Engineer: The target is an OmpA-like domain-containing protein from Pseudomonadota: MRRLPALLCLLFAATQAWGDATEPTADLEGARDPAWLQRYEGSFIVSHEQRGFDAVAFPASVLKRVPGQTDAYNNNVFRADQQREVEGEYARLLYVAPAERSPLEVMRNYLDVVEEGGGQVLWRCRDTDCGGDLNGNDHGGGNQGLIEQLYPQARRKDANFSNGWCASGSTPREQHYALATLPDGSGGERTLGIVTFQIGDRTYCDALHDRTAVLVVAVSPKARERKMVTVTSDDMAKALDADGRIALYGIQFDTNKSSLKPESVETIAQIAKLLQAQPALKLDVVGHTDNVGDAAANLKLSQRRADAVVTSLVEDHGIDEARLAARGEGLDKPIADNATEDGRAKNRRVELVKR

The starting minibinder is: MKLTDEHLEEFEEKIEIFKEIPKEAKEIGKDSANVKEKLDGMDEGYQKFVKNAKEIYEKAKKNPDAFSPEELMAYIHRMQEIALIIMEILEEL

Predicted complex (target, then binder):
Amino acid sequence: MRRLPALLCLLFAATQAWGDATEPTADLEGARDPAWLQRYEGSFIVSHEQRGFDAVAFPASVLKRVPGQTDAYNNNVFRADQQREVEGEYARLLYVAPAERSPLEVMRNYLDVVEEGGGQVLWRCRDTDCGGDLNGNDHGGGNQGLIEQLYPQARRKDANFSNGWCASGSTPREQHYALATLPDGSGGERTLGIVTFQIGDRTYCDALHDRTAVLVVAVSPKARERKMVTVTSDDMAKALDADGRIALYGIQFDTNKSSLKPESVETIAQIAKLLQAQPALKLDVVGHTDNVGDAAANLKLSQRRADAVVTSLVEDHGIDEARLAARGEGLDKPIADNATEDGRAKNRRVELVKR
Amino acid sequence: MKLTDEHLEEFEEKIEIFKEIPKEAKEIGKDSANVKEKLDGMDEGYQKFVKNAKEIYEKAKKNPDAFSPEELMAYIHRMQEIALIIMEILEEL
């Protein structure tokens, strides 16, 4: 009616306070391609993130609506029934391609590089074949499409009204997606999600209207760094001073066995270091089980396990056996609820108790 | 870019403008059963969205340093998208 056109004009009116996107003339400061990744000629990076280790679930099938779920912006939630989940070195790059280059042409160039590098395309889709909320609307579902799957709102840190903010906007047109793999040259495999799309009409983003954007999310093989630490002799000393005891989970045995597993070596070395630093310290080594199995058998097993620890301290580290005593408590001294696996795991322990 | 009082004033104004658009659309389409059914089907989503937009406005007004213009602009863009869907429904008239 009479009011509706005026209301629409007011809703779509730009304000000077919000700023505007501009034609990109350089990469986003600090952004770089990974050394192995080629870009479409003449494109510029407008958004970038790199992490030394992370995980991605790449869509590998049509996006289907999750019934009854919407996000805080009232977008329908979508999910692919099949996903390729990978971990490793993470990179995400968003580019704006040169003017008048279609999403199809740009996608074909990326796929040529995948094939020339000995890679494989695992799955592809185009526009409505991808699923999501693109149906029946030239402005599309934007953030509900493949962009939202690979660059969800929770990960977005693009500066307000920046070219990255504009290019990642919610109304892609002519969307193409490819899930691909690419050999890394060392026997490993990179996984790439590539989305090309035409940037839709968006307030404050007129400079980028109809430009082709490229979103690349890549995970490369990388060994995870091992950053967890063993409980140290200083930690043990503090706990013994404060509580008179400490539970140690770094001393490990196979089920129903009393032989120390190799994983126990460092924890036993820290016990030895503590005893060497405090010559007057005397300790009971106390074995405990959960409540699974025969009580008498658990008592004997916990005793043998405590004995194995004392033997290692004496024979491998030269600790005076007069400073140590081994005893088993079997299942008699739980510190957590045996009704749950988490509680049983806490009860399967060796304790040091100050004499 | 930090969230300003001008951003907040525009955001509140956009919410109030947006609230009127479904009402006007329903009046325009009231005599078409098909259009009325489609517009009525949007009511639950519309109400949840307006509630969420008002909540973020109040939080941002109370503590603007904890929010960014991007967060509020995303709501404005969603209002615009919903309005375009409503326009498409009304084209059946």
């Amino acid at each position: 009616m009479r009011r509706l056109p005026a209301l629409l004009c007011l809703l779509f009116a730009a304000t000077q306070a919000w700023g505007d996107a501009t034609e990109p003339t350089a990469d986003l400061e600090g952004a770089r391609d990974p050394a192995w990744l080629q870009r479409y000629e003449g494109s510029f990076i407008v958004s970038h993130e790199q992490r030394g280790f992370d995980a991605v679930a790449f869509p590998a099938s049509v996006l289907k609506r999750v019934p009854g779920q919407t996000d805080a912006y009232n977008n329908n939630v979508f999910r692919a029934d099949q996903q390729r989940e990978v971990e490793g070195e993470y990179a995400r790059l968003l580019y704006v391609a040169p003017a008048e280059r279609s999403p199809l042409e740009v996608m074909r160039n990326y796929l040529d590089v995948v094939e020339e590098g000995g890679g494989q395309v695992l799955w592809r889709c185009r526009d409505t074949d991808c699923g999501g909320d693109l149906n029946g609307n030239d402005h599309g579902g934007g953030n509900q499409g493949l962009i939202e799957q690979l660059y969800p709102q929770a990960r977005r840190k693009d500066a307000n009204f920046s070219n990255g903010w504009c290019a990642s906007g919610s109304t892609p047109r002519e969307q193409h997606y490819a899930l691909a793999t690419l050999p890394d040259g060392s026997g490993g495999e990179r996984t790439l999600g590539i989305v090309t799309f035409q940037i839709g009409d968006r307030t404050y983003c007129d400079a980028l209207h109809d430009r082709t954007a490229v979103l690349v999310v890549a995970v490369s093989p990388k060994a995870r760094e091992r950053k967890m630490v063993t409980v140290t002799s200083d930690d043990m000393a503090k706990a013994l001073d404060a509580d008179g005891r400490i539970a140690l989970y770094g001393i490990q045995f196979d089920t129903n066995k009393s032989s120390l597993k190799p994983e126990s070596v460092e924890t036993i070395a820290q016990i030895a270091k503590l005893l060497q630093a405090q010559p007057a310290l005397k300790l009971d080594v106390v074995g405990h089980t959960d409540n699974v199995g025969d009580a008498a058998a658990n008592l004997k097993l916990s005793q043998r396990r405590a004995d194995a620890v004392v033997t290692s301290l004496v024979e491998d580290h030269g600790i005076d056996e007069a400073r140590l005593a081994a005893r088993g408590e079997g299942l008699d001294k739980p510190i957590a609820d045996n009704a749950t696996e988490d509680g049983r795991a806490k009860n399967r322990r060796v304790e040091l108790v100050k004499r | 870019m930090k969230l300003t009082d001008e951003h907040l004033e525009e955001f509140e104004e956009k919410i109030e403008i947006f609230k009127e658009i479904p009402k006007e659309a329903k009046e325009i389409g009231k005599d078409s059963a098909n259009v009325k059914e489609k517009l009525d089907g949007m009511d639950e989503g519309y109400q949840k969205f307006v509630k969420n937009a008002k909540e973020i406005y109040e939080k941002a007004k109370k503590n603007p340093d904890a929010f960014s213009p991007e967060e509020l602009m995303a709501y404005i863009h969603r209002m615009q998208e919903i309005a375009l869907i409503i326009m498409e429904i009304l084209e059946e008239l």

Analyst: All structures and effects on binding here are computational predictions, not measurements.

Engineer: The first trial pairs Lys14Met in the binder's first helix with Gln80Tyr in its third. What happens?

Analyst: The starting binder has no reliable placement on the target, so neither original residue has assignable contacts. The pair comes out behind in the prediction and is dropped. Placement remains uncertain, and the cost could come from losing lysine's charge, swapping an amide for a bulky ring, or both.

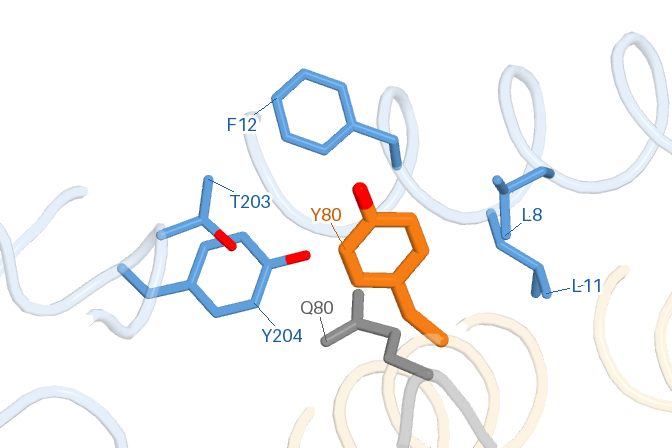
Gln80Tyr, with the old side chain gray, the new one orange, and target residues including Leu11, Phe12 and Thr203 blue. The close-ups each come from a single predicted structure, whose polar contacts are dashed; the text follows the consensus of the predictions, so the two can differ.

Engineer: What about Glu6Met, in the first helix?

Analyst: The glutamate's partners are unknown. This trial comes out about level in the prediction, so the parent sequence stays. Trading a negative charge for a flexible hydrophobic side chain leaves the docking unresolved.

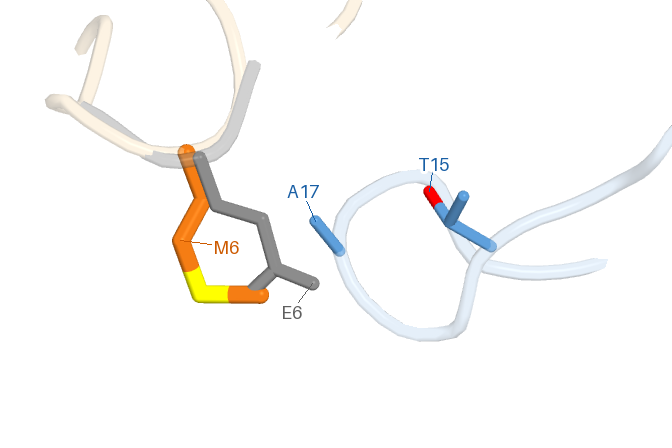
Glu6Met, shown with target Thr15 and Ala17.

Engineer: And Tyr75Phe, in the third helix?

Analyst: Tyr75 likewise has no dependable contacts to describe. The replacement is predicted to leave the complex about as stable, and is not kept. It removes only the ring's hydroxyl, and the binder still finds no definite position.

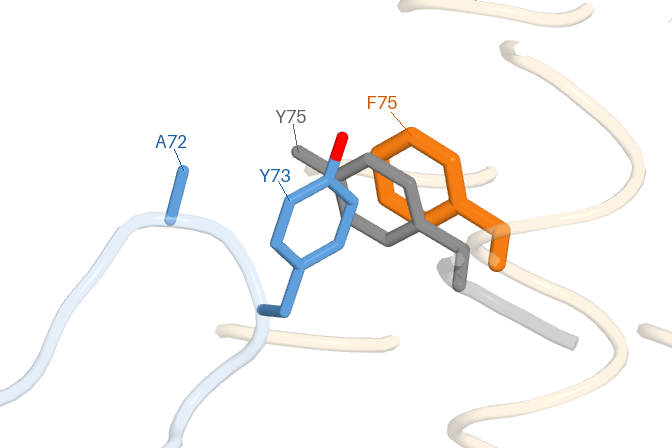
Tyr75Phe, shown with target Ala72 and Tyr73.

Engineer: How do Glu6Asp in the first helix and Ala74Val in the third fare together?

Analyst: Neither old residue can be located against the target with confidence. The prediction hardly moves, and the parent sequence stands. A shorter acid and a larger, branched hydrophobic side chain together do not settle the docking.

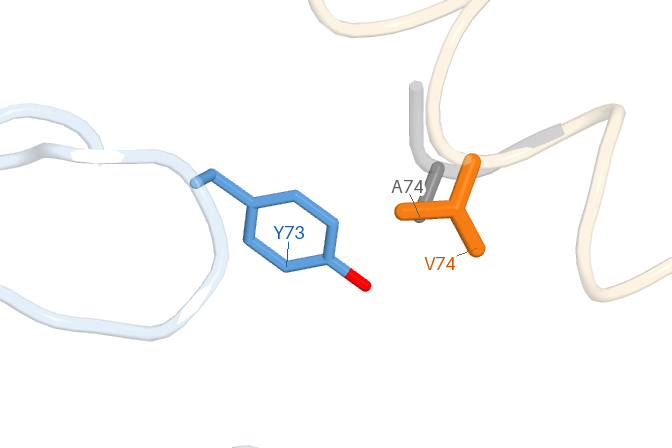
Ala74Val, shown with target Tyr73.

Engineer: What does Ile17Val do in the first helix?

Analyst: What Ile17 touches is unclear at this stage. The variant roughly ties with the parent sequence in the prediction and is set aside. Valine keeps the branching with one carbon fewer, and its partners are equally uncertain.

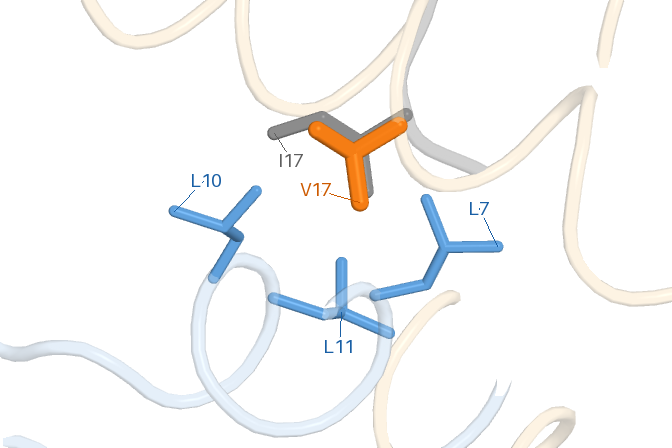
Ile17Val, shown with target Leu7, Leu10 and Leu11.

Engineer: Next come Ser68Leu, in the loop before the third helix, and Met73Leu, within that helix.

Analyst: Neither Ser68 nor Met73 has trustworthy contacts. The pair is predicted to stabilize the complex greatly, and both replacements enter the parent sequence. The binder now takes a definite position, with its Leu68 resting on target Ala159 and its Leu73 against target Trp18 and Tyr204.

Leucine offers more nonpolar surface than serine and is less flexible than methionine, which may help it settle against these hydrophobic groups. Since the replacements arrive together, neither can take the credit alone.

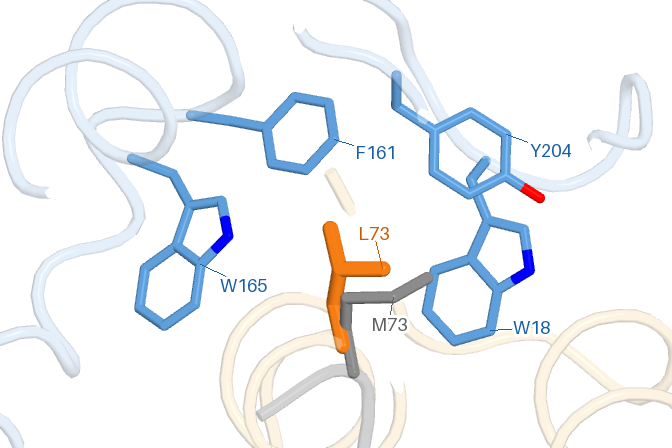
Met73Leu, shown with target Trp18, Phe161, Trp165 and Tyr204.

Engineer: On that parent sequence, what about Pro64Ile in the loop and Glu70Ser in the third helix?

Analyst: Pro64 has no consistent target partner, while Glu70 lies against target Phe161 and Trp165. The modelled interface holds about steady, and neither replacement is kept. Ile64 stays unengaged, and Ser70 meets the same rings, suggesting that this contact does not need a charge. Elsewhere, binder Met1 gains contact with target Trp18, and binder Glu81 loses it with target Thr171.

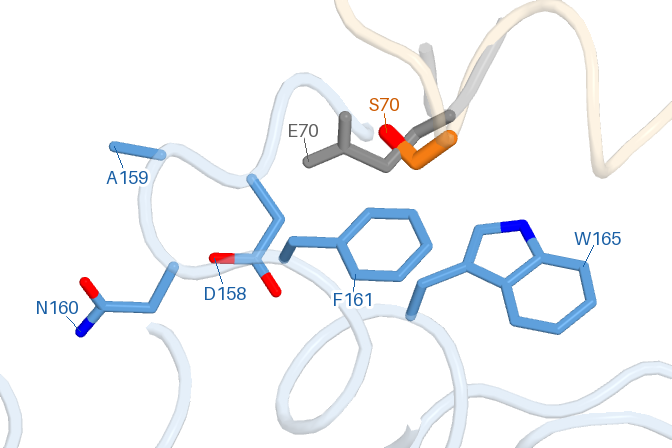
Glu70Ser, shown with target residues including Asp158, Phe161 and Trp165.

Engineer: What follows from Gln80Ile, in the third helix?

Analyst: Gln80 now sits against target Leu11 and Phe12, hydrogen bonding to the Leu11 backbone and to Thr203. The replacement is predicted to destabilize the complex severely and is rejected. The binder no longer docks reliably. Isoleucine might seem suited to those nonpolar neighbours, but its side chain cannot hydrogen bond, so the amide probably matters. The earlier pair containing Gln80Tyr fits this reading without proving it.

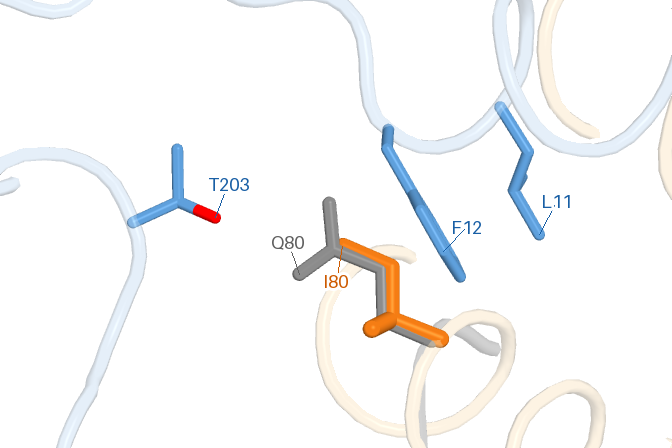
Gln80Ile, shown with target Leu11, Phe12 and Thr203.

Engineer: And Glu10Phe in the first helix, with His77Lys in the third?

Analyst: Glu10 hydrogen bonds to target Thr15, Trp18 and Tyr204. His77 lies along target Arg202, hydrogen bonding to it and to the Thr203 backbone. The modelled interface deteriorates sharply, so the parent sequence is retained.

The variant's placement is too uncertain to give new contacts. Phenylalanine cannot replace the carboxylate's bonds, and lysine would bring a positive charge near the arginine. Either could account for the loss.

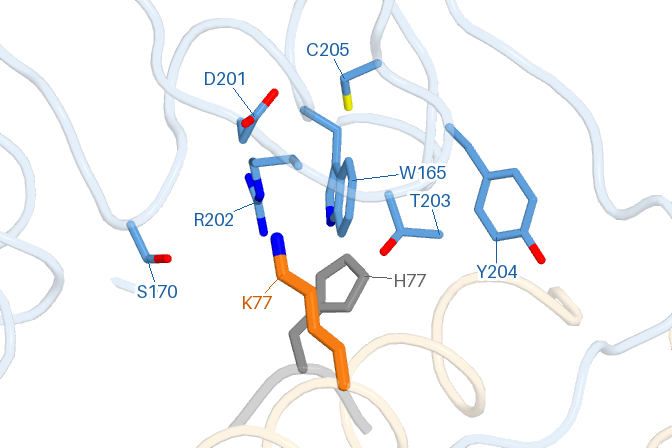
His77Lys, shown with target residues including Trp165, Arg202 and Thr203.

Engineer: How about the third-helix neighbours Ala74Gly and Tyr75Leu?

Analyst: Both original residues touch target Tyr73, and Ala74 also meets target Trp165. This pair comes out far behind in the prediction and is discarded. The docking becomes unresolved again. Glycine removes a packing methyl group and tends to loosen helices, while leucine gives up an aromatic face. Both are plausible costs that this trial cannot separate.

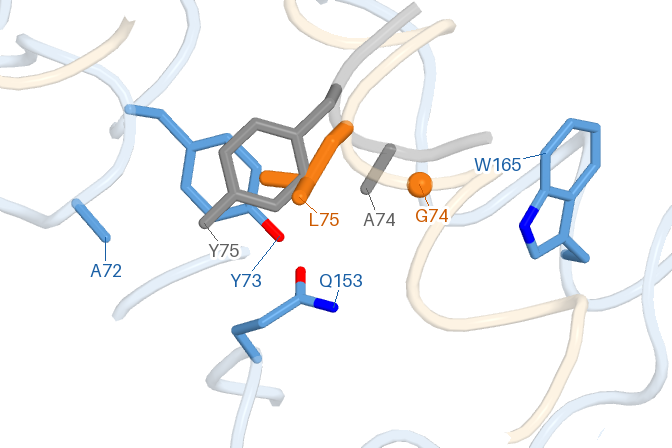
Ala74Gly and Tyr75Leu, shown with target Ala72, Tyr73, Gln153 and Trp165.

Engineer: What does Arg78Tyr do, a turn further along?

Analyst: Binder Arg78 leans on target Tyr73 and hydrogen bonds to target Asn75 and the backbone of target Tyr73 and Asn74. The replacement is predicted to destabilize the complex strongly and is not adopted. Tyr78 still touches target Tyr73, but the hydrogen bonds vanish, as does binder Glu81's contact with target Thr171. Packing alone seems insufficient here, where arginine's long reach and multiple donors can engage the target loop.

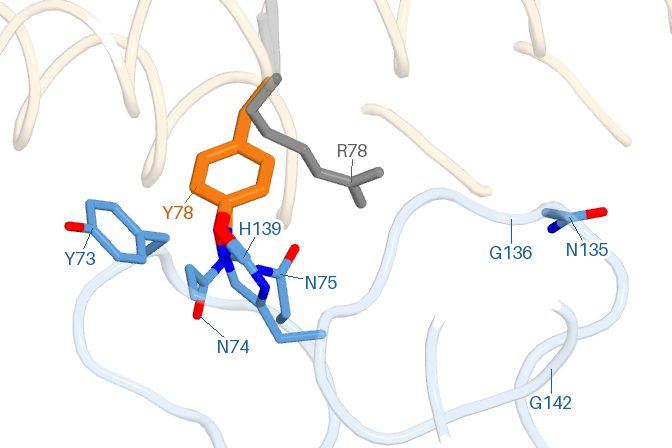
Arg78Tyr, shown with target residues including Tyr73, Asn74 and Asn75.

Engineer: And if Ala74Leu accompanies Arg78Tyr?

Analyst: In the parent sequence, Ala74 nestles against target Tyr73 and Trp165, and Arg78 bonds to that same target loop. The modelled interface deteriorates greatly, and both replacements are dropped.

Leu74 meets target Asn160 and Phe161 instead, while Tyr78 has no lasting partner. Binder Glu10 loses its hydrogen bond to target Tyr204, and binder His77 and Gln80 lose theirs to target Thr203. The larger leucine may shift the binder, although Arg78Tyr is already costly alone.

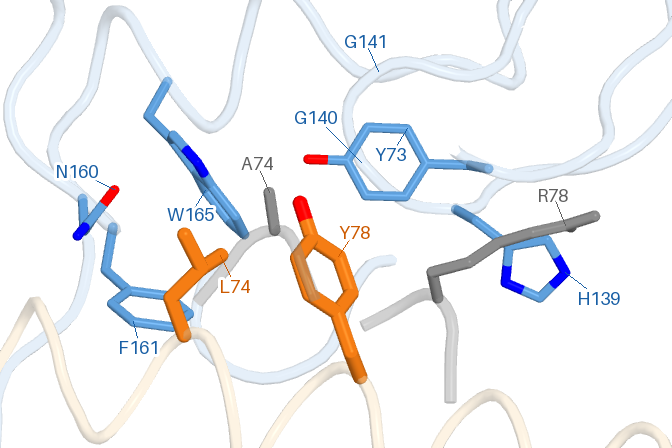
Ala74Leu and Arg78Tyr, shown with target residues including Tyr73, Asn160, Phe161 and Trp165.

Engineer: What about Ile85Glu, later in the third helix?

Analyst: Ile85 only grazes target Asn135, Asn137 and His139. Predicted stability is essentially unchanged, and the parent sequence stays. Glu85 just brushes Asn135, so this position probably lies too near the rim for its chemistry to matter much.

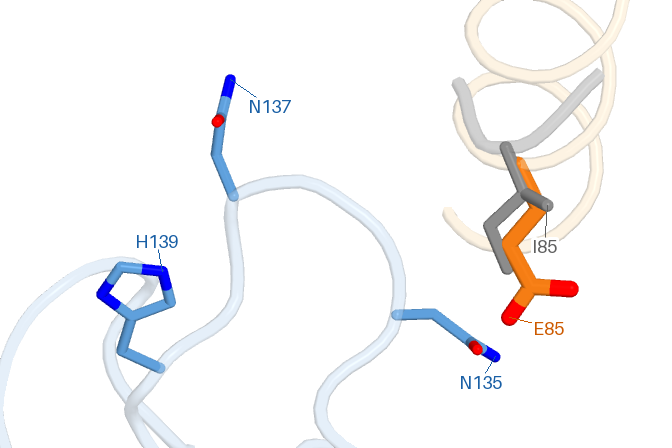
Ile85Glu, shown with target Asn135, Asn137 and His139.

Engineer: And Met42Glu, in the second helix?

Analyst: Met42 makes no persistent contact with the target. The replacement comes out ahead in the prediction and joins the parent sequence. Glu42 has no regular target partner either, so the contacts do not explain the gain.

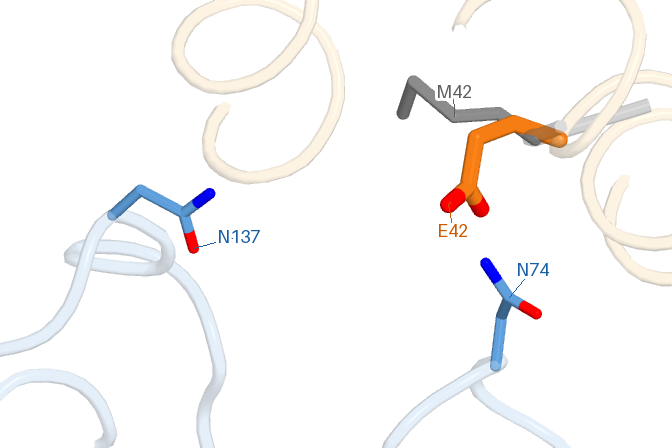
Met42Glu, shown with target Asn74 and Asn137.

Engineer: Which design is best overall?

Analyst: The one carrying Met42Glu, Ser68Leu and Met73Leu, which comes out far ahead of the start in the prediction and has a confidently modelled interface: MKLTDEHLEEFEEKIEIFKEIPKEAKEIGKDSANVKEKLDGEDEGYQKFVKNAKEIYEKAKKNPDAFLPEELLAYIHRMQEIALIIMEILEEL

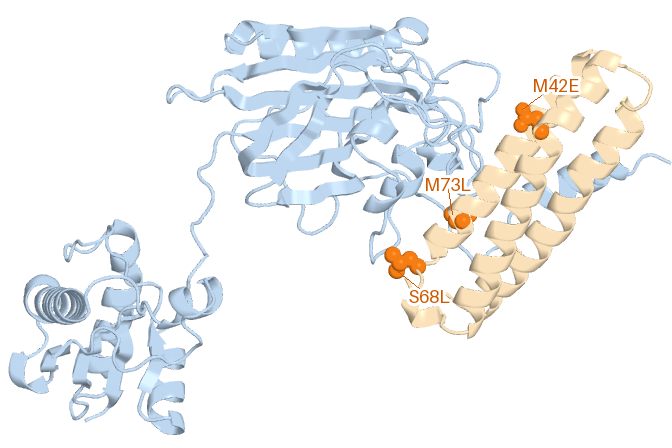
The final complex, with the target pale blue, the binder pale orange and side chains that differ from the start as orange spheres.

Engineer: What does this target want from a binder?

Analyst: The predictions favor hydrophobic packing combined with specific hydrogen bonds, mostly from the binder's first and third helices. Leucines at binder positions 68 and 73, introduced together, bring the largest gain. In the final model, Leu68 meets target Lys157 and Ala159, and Leu73 meets target Trp18 and Tyr204.

Binder Ile17, Phe18, Ile21, Leu84 and Met87 cover the target's leucine-rich N-terminal helix, while binder Glu20 and Glu24 form salt bridges with target Arg3. No trial probes those contacts in a firmly docked parent sequence.

The clearest polar preferences are glutamine at 80, bridging the target's Leu11 backbone and Thr203, and arginine at 78, bonding to the target loop from Tyr73 to Asn75. Paired replacements give less certain support for glutamate at 10, histidine at 77, a small alanine at 74 and an aromatic ring at 75. Positions 64, 70 and 85 tolerate the changes tried, and glutamate is favored at 42 without a clear structural reason.

Above all, the predictions argue against trading the binder's hydrogen-bonding side chains at the heart of the interface for aliphatic or aromatic ones, even where the neighbouring target surface looks hydrophobic.